# Designing an antibody Fv against Psychrosphaera 5-carboxymethyl-2-hydroxymuconate isomerase

Target (residues unprefixed): MPHCIIEHSENFNKNIDELISSVFTGAAASELFNENDIKTRTLSYANYQVGKTKSPFIHIAAKILSGRTDEQKAKLSGSILLQMKKLDLGDYILTIEVIDIHRESHAGN

Starting Fv (heavy chain H: and light chain L:, each numbered sequentially): VH: QVQLVQSGPEVKKPGTSMKISCKASGFDIKKYVIQWVRQARGQRLEWIGWIVFFPGWTNYAQKFQERVTITRDMSTSTAYMELSSLRSEDTAVYYCAAGSRDHLALEYWGQGTLVTVSS VL: DIQMTQSPSSLSASVGDRVTITCRASQSIFKLLNWYQQKPGRAPKLLIYAASKLQSGVPSRFSGSGSGTDFTLTISSLQPEDFATYYCQQDFFTPYTFGQGTKLEIK

Predicted complex (target, then binder):
């Protein structure tokens, strides 16, 4: 049930297919999910700041149903990081977080 | 000098297991992913799986998932690959190889270990 | 799994020839394509990674190009030591599959 949301500076608008495929592939490599359940999407930001600069950035939020261990969550973010480092995207700030979705209130089909 | 040194050749009977060691020297193994690849005579290279040496995460090709275990020993800078329930079609040369965490291309290769499975 | 198809399966060439080998992926692998050389009884040797980046210590007569699904390895002027089998490998999607190989023989 993972939702992988890729927030990025607009200079990466030319790399969208690469970003989506890489984050999907990284999440799949964690071996925590059926591949068909991984949902990946982007948000582009024209207006942002990193400290006092406009350094390029990519921030990935992997939202997953609660109940996974710290070790499983670390494997998820680490697997995404490994896949992202294969991309030759120049200098930028890359961050990845794992966010629990509240299991008891989650609804879907 | 970067080296991957594998354990020696093995002759095994069907239904048994084999375990190959791959000792790394000359580089910081924590920055590497150790991958295992095999080649039957006259055949293409076949990817088996990898281990991210630190902290030990693995990924296996689906074909081998039920029979392969890849491990490592941090204190000896050694990776291991164990394949169980051996069959004659598992006869091959088995390689360990290393790619950096940045691009994963297999820039360092072990010398190969011939495993022969025969009745 | 991503299927990697090389063409041709074998070829004969003379020293000094320009040789081109192709590799096709069954779906886009962007630029994550590696080329290896293998001589009989030896482990493979990395030549090109990320489609076009030359590995340290590899002669400049080797070059790679392509992205998406279609990739090319070129040897600009064949030398006697270049007669070997060449493999492509994708390393974008696990399992990191190899092509069937192209055997390059002396004419």
């Amino acid at each position: 049930m993972p939702h992988c949301i890729i927030e990025h500076s607009e200079n990466f608008n030319k790399n969208i297919d690469e970003l989506i495929s890489s984050v999907f592939t990284g999440a799949a490599a964690s071996e925590l999910f059926n591949e068909n359940d991984i949902k990946t999407r982007t948000l582009s930001y024209a207006n942002y700041q990193v400290g006092k600069t406009k350094s390029p950035f990519i921030h990935i939020a992997a939202k997953i149903l609660s109940g996974r261990t710290d070790e499983q969550k670390a494997k998820l973010s680490g697997s995404i990081l490994l896949q992202m480092k294969k991309l030759d995207l120049g200098d930028y700030i890359l961050t990845i977080e794992v966010i629990d979705i509240h299991r008891e209130s989650h609804a879907g089909n | 000098q970067v080296q991957l040194v594998q354990s020696g050749p093995e002759v095994k009977k069907p239904g048994t297991s084999m375990k190959i060691s791959c000792k790394a020297s000359g580089f910081d193994i924590k920055k590497y992913v150790i991958q295992w690849v095999r080649q039957a005579r006259g055949q293409r290279l076949e990817w088996i799986g990898w281990i991210v040496f630190f902290p030990g995460w693995t990924n296996y090709a689906q074909k081998f998932q039920e029979r392969v275990t890849i491990t490592r020993d941090m204190s000896t800078s050694t990776a291991y690959m164990e394949l169980s329930s051996l069959r004659s079609e598992d006869t091959a040369v088995y390689y360990c190889a290393a790619g950096s965490r940045d691009h994963l291309a297999l820039e360092y290769w072990g010398q190969g270990t011939l495993v022969t499975v025969s009745s | 799994d991503i299927q990697m198809t090389q063409s041709p399966s074998s070829l004969s060439a003379s020293v000094g020839d320009r040789v081109t080998i192709t590799c096709r992926a069954s779906q886009s692998i962007f630029k994550l394509l590696n080329w290896y050389q293998q001589k009989p009884g030896r482990a493979p040797k990395l030549l090109i990674y990320a489609a076009s980046k030359l590995q340290s210590g590899v002669p400049s007569r080797f070059s790679g190009s392509g992205s998406g699904t279609d990739f090319t390895l070129t040897i600009s002027s064949l030398q006697p030591e270049d007669f070997a089998t060449y493999y492509c490998q994708q390393d974008f999607f696990t399992p990191y599959t190899f092509g069937q190989g192209t055997k390059l023989e002396i004419k």

Every structure here, and every gain, loss or tie in binding, is a computational estimate rather than a measurement.

## The CDR loops and the target's helices

Trial 1. How do H:T58V, L:D91I and L:F93L change binding relative to the reference, for now the starting design?

Result: They sharply erode predicted binding. In the reference, the backbones of H:T58 and L:D91 hydrogen-bond to K75 and K86, while L:F93 rests on T25. The variant has no reliable pose, and no single change can be blamed.

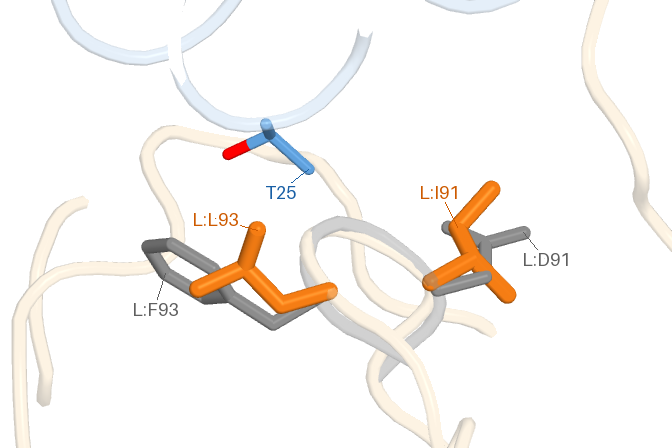
L:F93L and L:D91I near T25, overlaid on the reference pose, with old side chains gray, new ones orange and target residues blue. The close-ups each come from a single predicted structure, whose polar contacts are dashed; only those that persist from model to model count as bonds in the text.

Trial 2. Is the variant with H:W57V and L:F93P predicted to bind worse than the reference?

Result: Yes, far worse. H:W57 in CDR-H2 covers A74, K75 and G78, a stretch of helix that valine may be too small to span. Proline also removes the ring on T25 and constrains CDR-L3. Either could explain the uncertain pose.

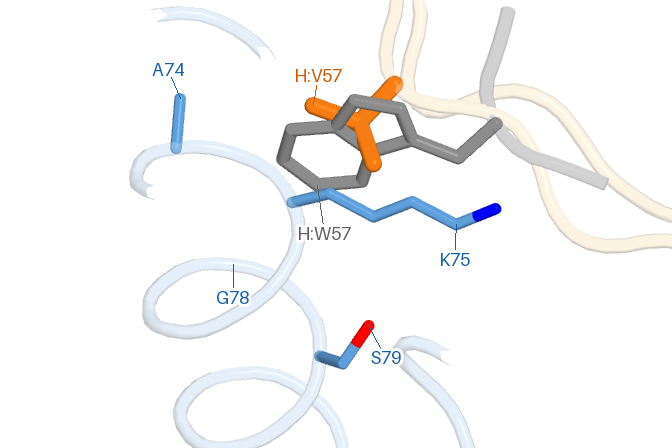
H:W57V beside A74, K75, G78 and S79.

Trial 3. Are H:V33T, H:D102N and L:F93H a help, a hindrance or neither?

Result: A large predicted hindrance. H:V33 only grazes L82, but H:D102 in CDR-H3 forms a salt bridge with K85, which neutral asparagine cannot. Histidine also makes the ring at T25 more polar. With no dependable pose, these effects cannot be separated.

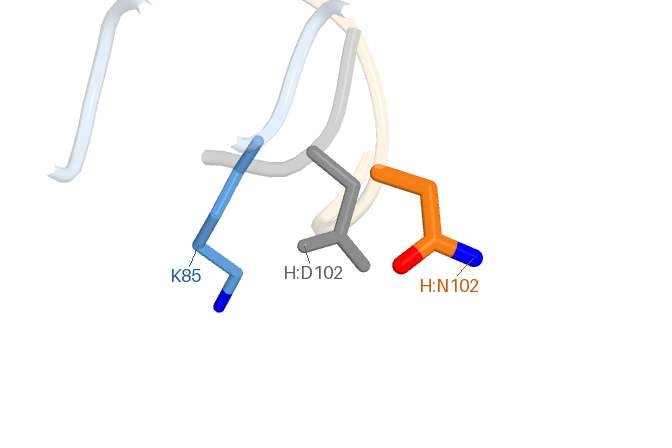
H:D102N near K85, overlaid on the reference pose.

Trial 4. Can you order H:W57F with H:R101G without worrying about losing binding?

Result: No, predicted binding drops steeply. Phenylalanine offers the helix around G78 a smaller ring, while glycine removes the side chain lying against L82 and may loosen CDR-H3. The model cannot place this variant with confidence.

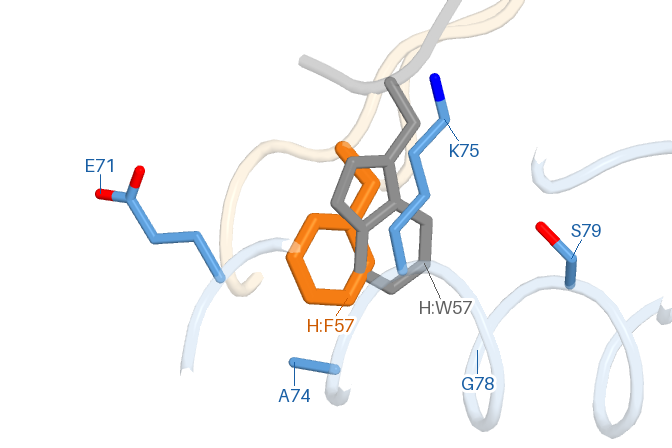
H:W57F beside E71, A74, K75, G78 and S79.

Trial 5. Is the variant with H:W57Y and L:L32M likely to gain or lose affinity?

Result: It is predicted to lose a great deal. Tyrosine replaces the broad tryptophan, and flexible methionine replaces the CDR-L1 leucine against K86. No convincing pose emerges. These trials suggest that H:W57 matters, though it never changes alone.

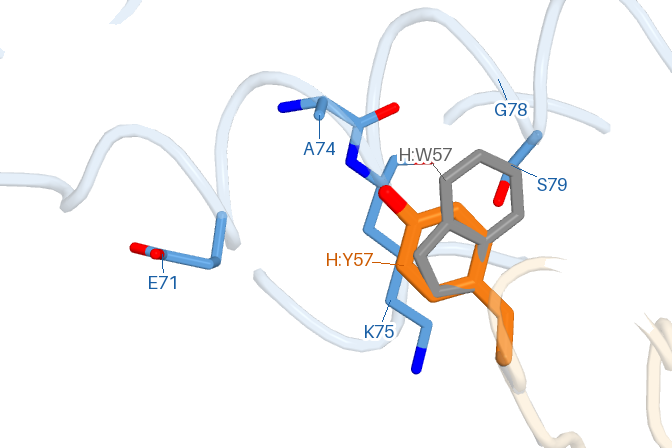
H:W57Y near A74, K75 and G78, overlaid on the reference pose.

Trial 6. Do H:D102Q and L:F92M make a stronger or weaker binder than the reference?

Result: Much weaker, by prediction. Glutamine lacks the charge that pairs with K85, and methionine lacks the flat ring that L:F92 sets against S21 and S22. The pose is too uncertain to show whether the backbone hydrogen bond from L:92 to Q83 survives.

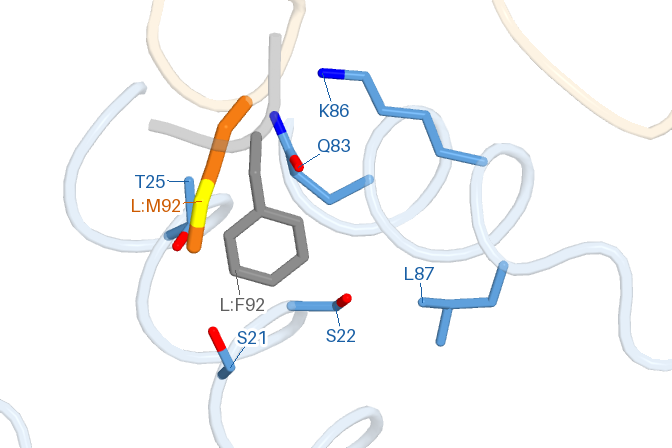
L:F92M among S21, S22, T25, Q83, K86 and L87.

Trial 7. What do H:R101V and L:F93Y do to binding?

Result: They boost predicted binding, and the variant becomes the reference. Tyrosine keeps the packing on T25 and adds a hydrogen bond to E35. Valine only brushes L82 and K85, where arginine leaned on L82, but it removes a positive charge near K85. Either change could be responsible.

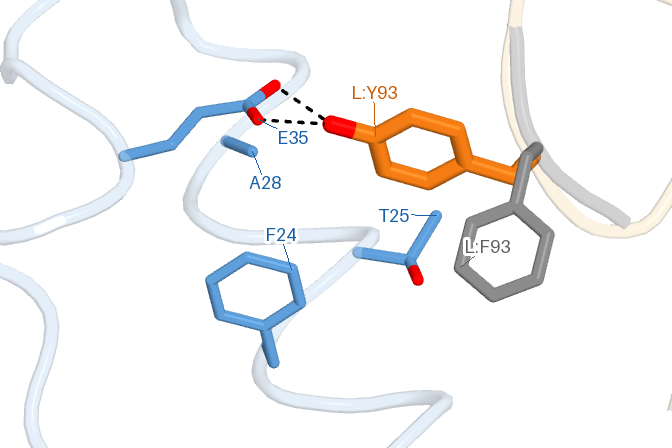
L:F93Y with F24, T25, A28 and E35.

Trial 8. Is the variant with H:I29V, H:W50L and H:N59I predicted to bind worse than the reference?

Result: No, better, so all three changes carry forward. Neither H:29 nor H:50 holds a steady contact before or after; H:W50 touched L82 in the starting design but no longer does in the reference. H:I59 trades a hydrogen bond to the A29 backbone for glancing contacts with A29, E31, K75 and S79.

Nearby, H:W57 shifts from A74 toward S79, and H:Q65 gains a hydrogen bond to E31. The benefit may therefore come from CDR-H2 settling differently.

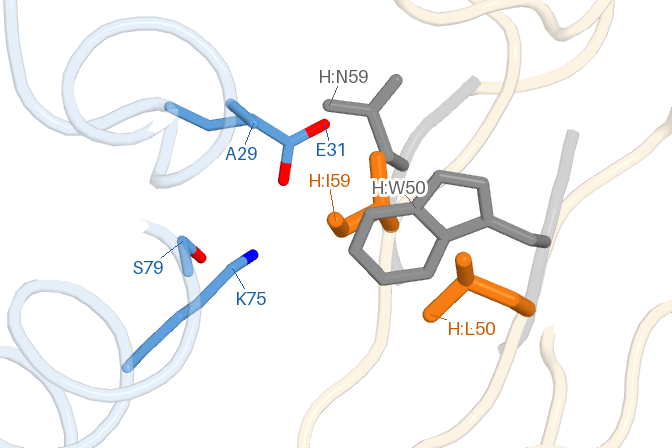
H:N59I and H:W50L with A29, E31, K75 and S79.

## Around L82 and K86

Trial 9. What is the verdict on H:L104F: help, hindrance or neither?

Result: A predicted hindrance. Like leucine, phenylalanine sits against L82 and K86 at the end of the helix, and H:V101 now packs on L82 too. The contacts do not explain the loss; the larger, rigid ring may fit less comfortably.

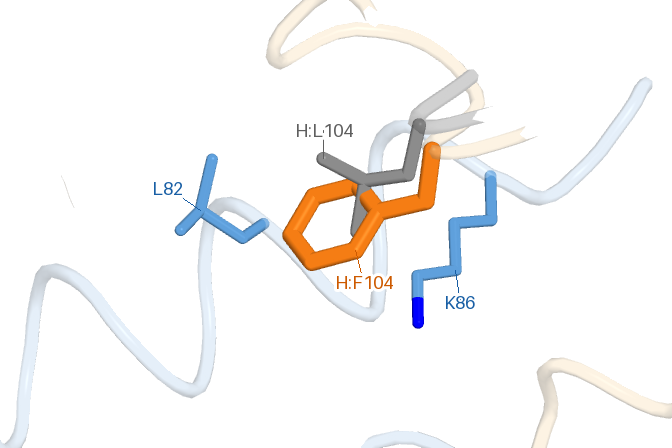
H:L104F beside L82 and K86.

Trial 10. Can you order L:F30I, L:L32Y and L:Y96H without risking binding?

Result: No, binding is expected to fall sharply. Isoleucine keeps only faint contact with E18 and S21, where L:F30 packed, and histidine loses the hydrogen bond from L:Y96 to K86. The hydrogen bonds from H:Q65 to E31 and L:Y93 to E35 also disappear. L:Y32 retains K86, reaches L87 and hydrogen-bonds to E18, and L:F92 gains S22, but these gains apparently cannot compensate.

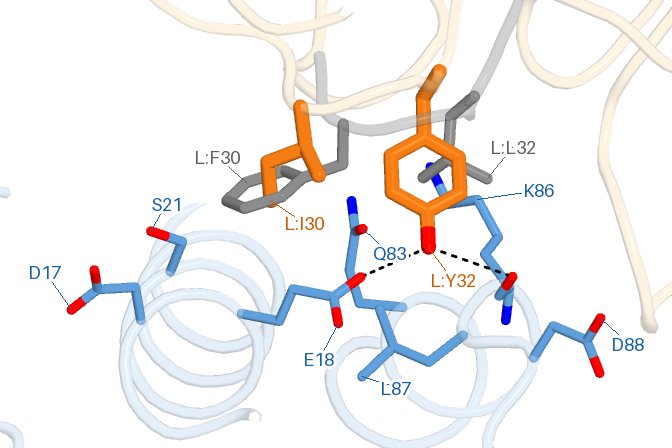
L:L32Y and L:F30I near E18, S21, K86 and L87.

Trial 11. Is H:L104Q likely to gain or lose affinity?

Result: It is predicted to gain, and it joins the reference. Glutamine preserves the packing on L82 and K86 and adds a hydrogen bond to the L82 backbone. H:V101 also closes onto L82, but it did so with H:L104F too. The hydrogen bond, which neither leucine nor phenylalanine can offer, is the likelier explanation.

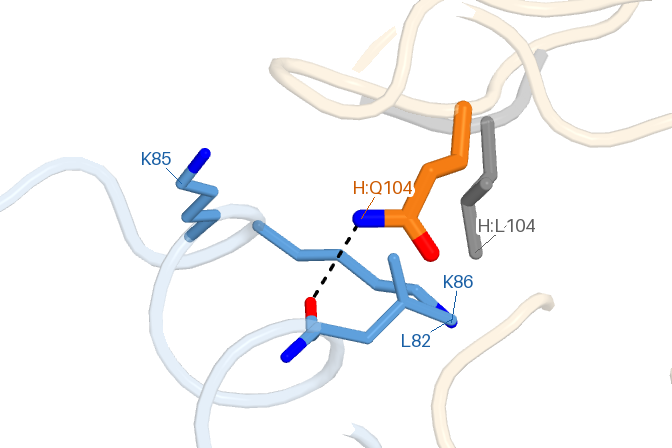
H:L104Q with L82, K85 and K86.

## The light-chain contacts near Q83

Trial 12. Do L:L32P and L:F92S make a stronger or weaker binder than the reference?

Result: Weaker, in the prediction. Serine keeps the backbone hydrogen bond to Q83 but loses the packing on S21 and S22. Proline still meets K86, L:D91 now packs there too, and L:Y96 gains a hydrogen bond to Q83. The missing ring is a plausible cause, though proline may also strain CDR-L1.

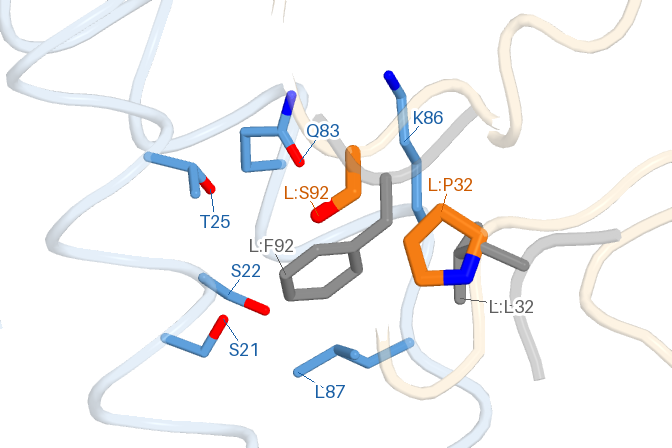
L:F92S and L:L32P near S21, S22, Q83 and K86.

Trial 13. How do L:D91H and L:F92L affect binding?

Result: They erode predicted binding. The backbone hydrogen bonds to K86 and Q83 persist, and histidine adds packing on K86, though it removes a negative charge near that lysine. Leucine, like serine, gives up S21 and S22, again suggesting that the ring matters.

The heavy chain shifts as well. H:W57 leaves S79 and L82 for A74, H:V52 meets L82, and H:Q65 loses its hydrogen bond to E31.

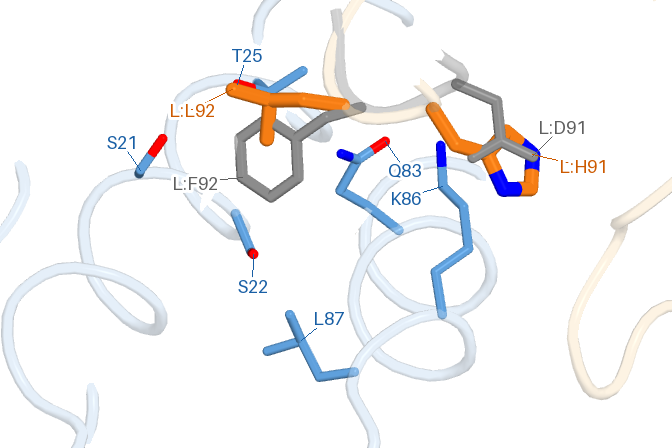
L:F92L and L:D91H near S21, S22, Q83 and K86.

## Around K85, K86 and D88

Trial 14. Is L:K53H predicted to bind worse than the reference?

Result: No, they are comparable, and the reference keeps lysine. L:K53 in CDR-L2 forms a salt bridge with D88 in a target loop, whereas histidine only skims it. The bridge seems to contribute little, perhaps because water competes for these charges.

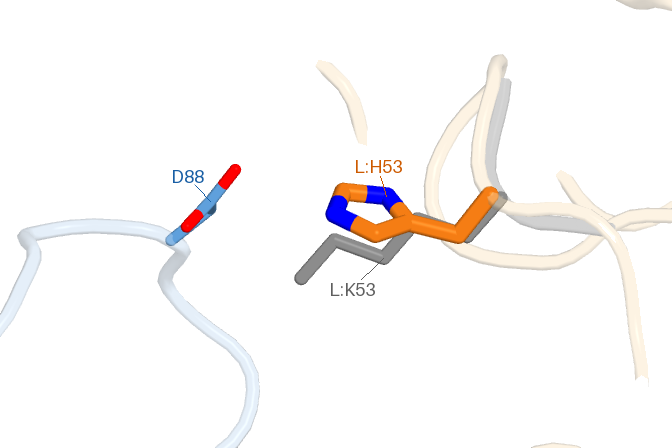
L:K53H beside D88.

Trial 15. Do H:V101E and H:D102R help, hinder or do neither?

Result: They hinder predicted binding. The packing on L82 and the salt bridge to K85 both vanish, and neither new residue makes a lasting contact. Glutamate suits a leucine surface poorly, and K85 would likely repel arginine. Moving the negative charge one position along does not preserve the pairing.

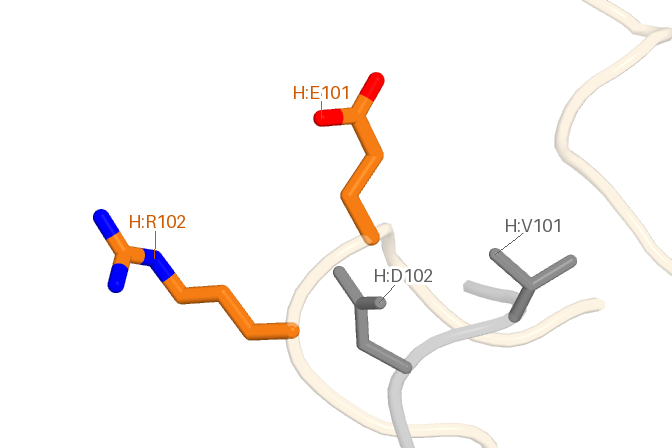
H:V101E and H:D102R, with the reference overlaid on the new pose and no target residue close enough to draw.

Trial 16. Can you order L:L32I with L:Y93S without fear of losing binding?

Result: Yes, predicted binding improves, and both changes are kept. Isoleucine packs on K86 as leucine did. In the current reference, L:Y93 no longer bonds to E35 and only grazes S21 and T25, so serine, which still brushes T25, sacrifices little. The contacts reveal no clear source for the gain.

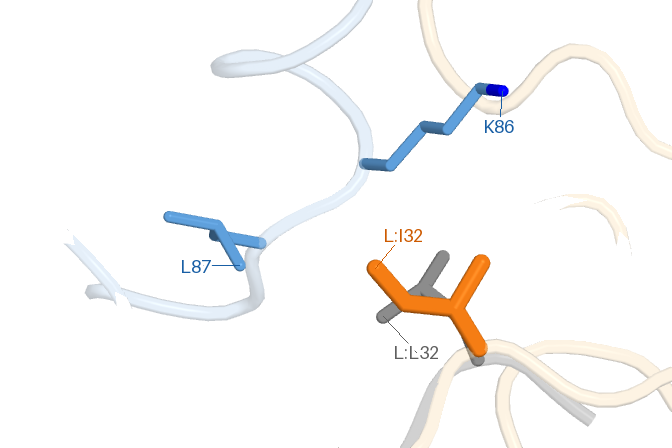
L:L32I beside K86 and L87.

## What this target wants from a binder

The best design overall comes from trial 16 and carries H:I29V, H:W50L, H:N59I, H:R101V, H:L104Q, L:L32I and L:F93S. It is predicted to bind far better than the starting design, with a confidently modelled interface.

Its sequence: VH: QVQLVQSGPEVKKPGTSMKISCKASGFDVKKYVIQWVRQARGQRLEWIGLIVFFPGWTIYAQKFQERVTITRDMSTSTAYMELSSLRSEDTAVYYCAAGSVDHQALEYWGQGTLVTVSS VL: DIQMTQSPSSLSASVGDRVTITCRASQSIFKILNWYQQKPGRAPKLLIYAASKLQSGVPSRFSGSGSGTDFTLTISSLQPEDFATYYCQQDFSTPYTFGQGTKLEIK

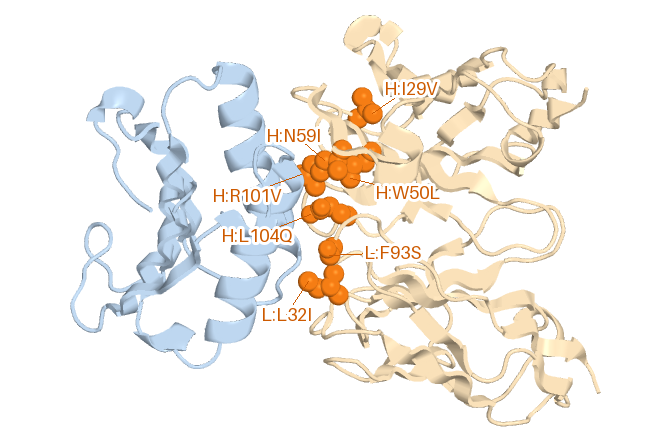
The whole final complex, with the target pale blue, the binder pale orange and side chains that differ from the start shown as orange spheres.

The predictions favor broad aromatic side chains against the helices: H:W57 on K75, G78, S79 and L82, L:F30 on D17, E18 and S21, and L:F92 on S21, S22 and T25. Backbone hydrogen bonds from H:T58 to K75, L:F92 to Q83 and L:D91 to K86 accompany this packing.

Around L82, K85 and K86, they favor a mix of packing and polar partners. H:V101 and L:I32 supply compact hydrophobic surfaces, H:D102 a negative charge for K85, and L:Y96 a hydrogen bond to K86. The clearest single-change gain is H:Q104, which both packs and hydrogen-bonds to the L82 backbone. There is more freedom at L:53, which tolerates histidine, and at L:93, where either tyrosine or serine appears in an improved design.

The predictions argue against phenylalanine at H:104. They also discourage replacing H:W57, L:F30, L:F92 or L:Y96 and removing the negative charge at H:102 or L:91, though each of those warnings rests on changes made in combination.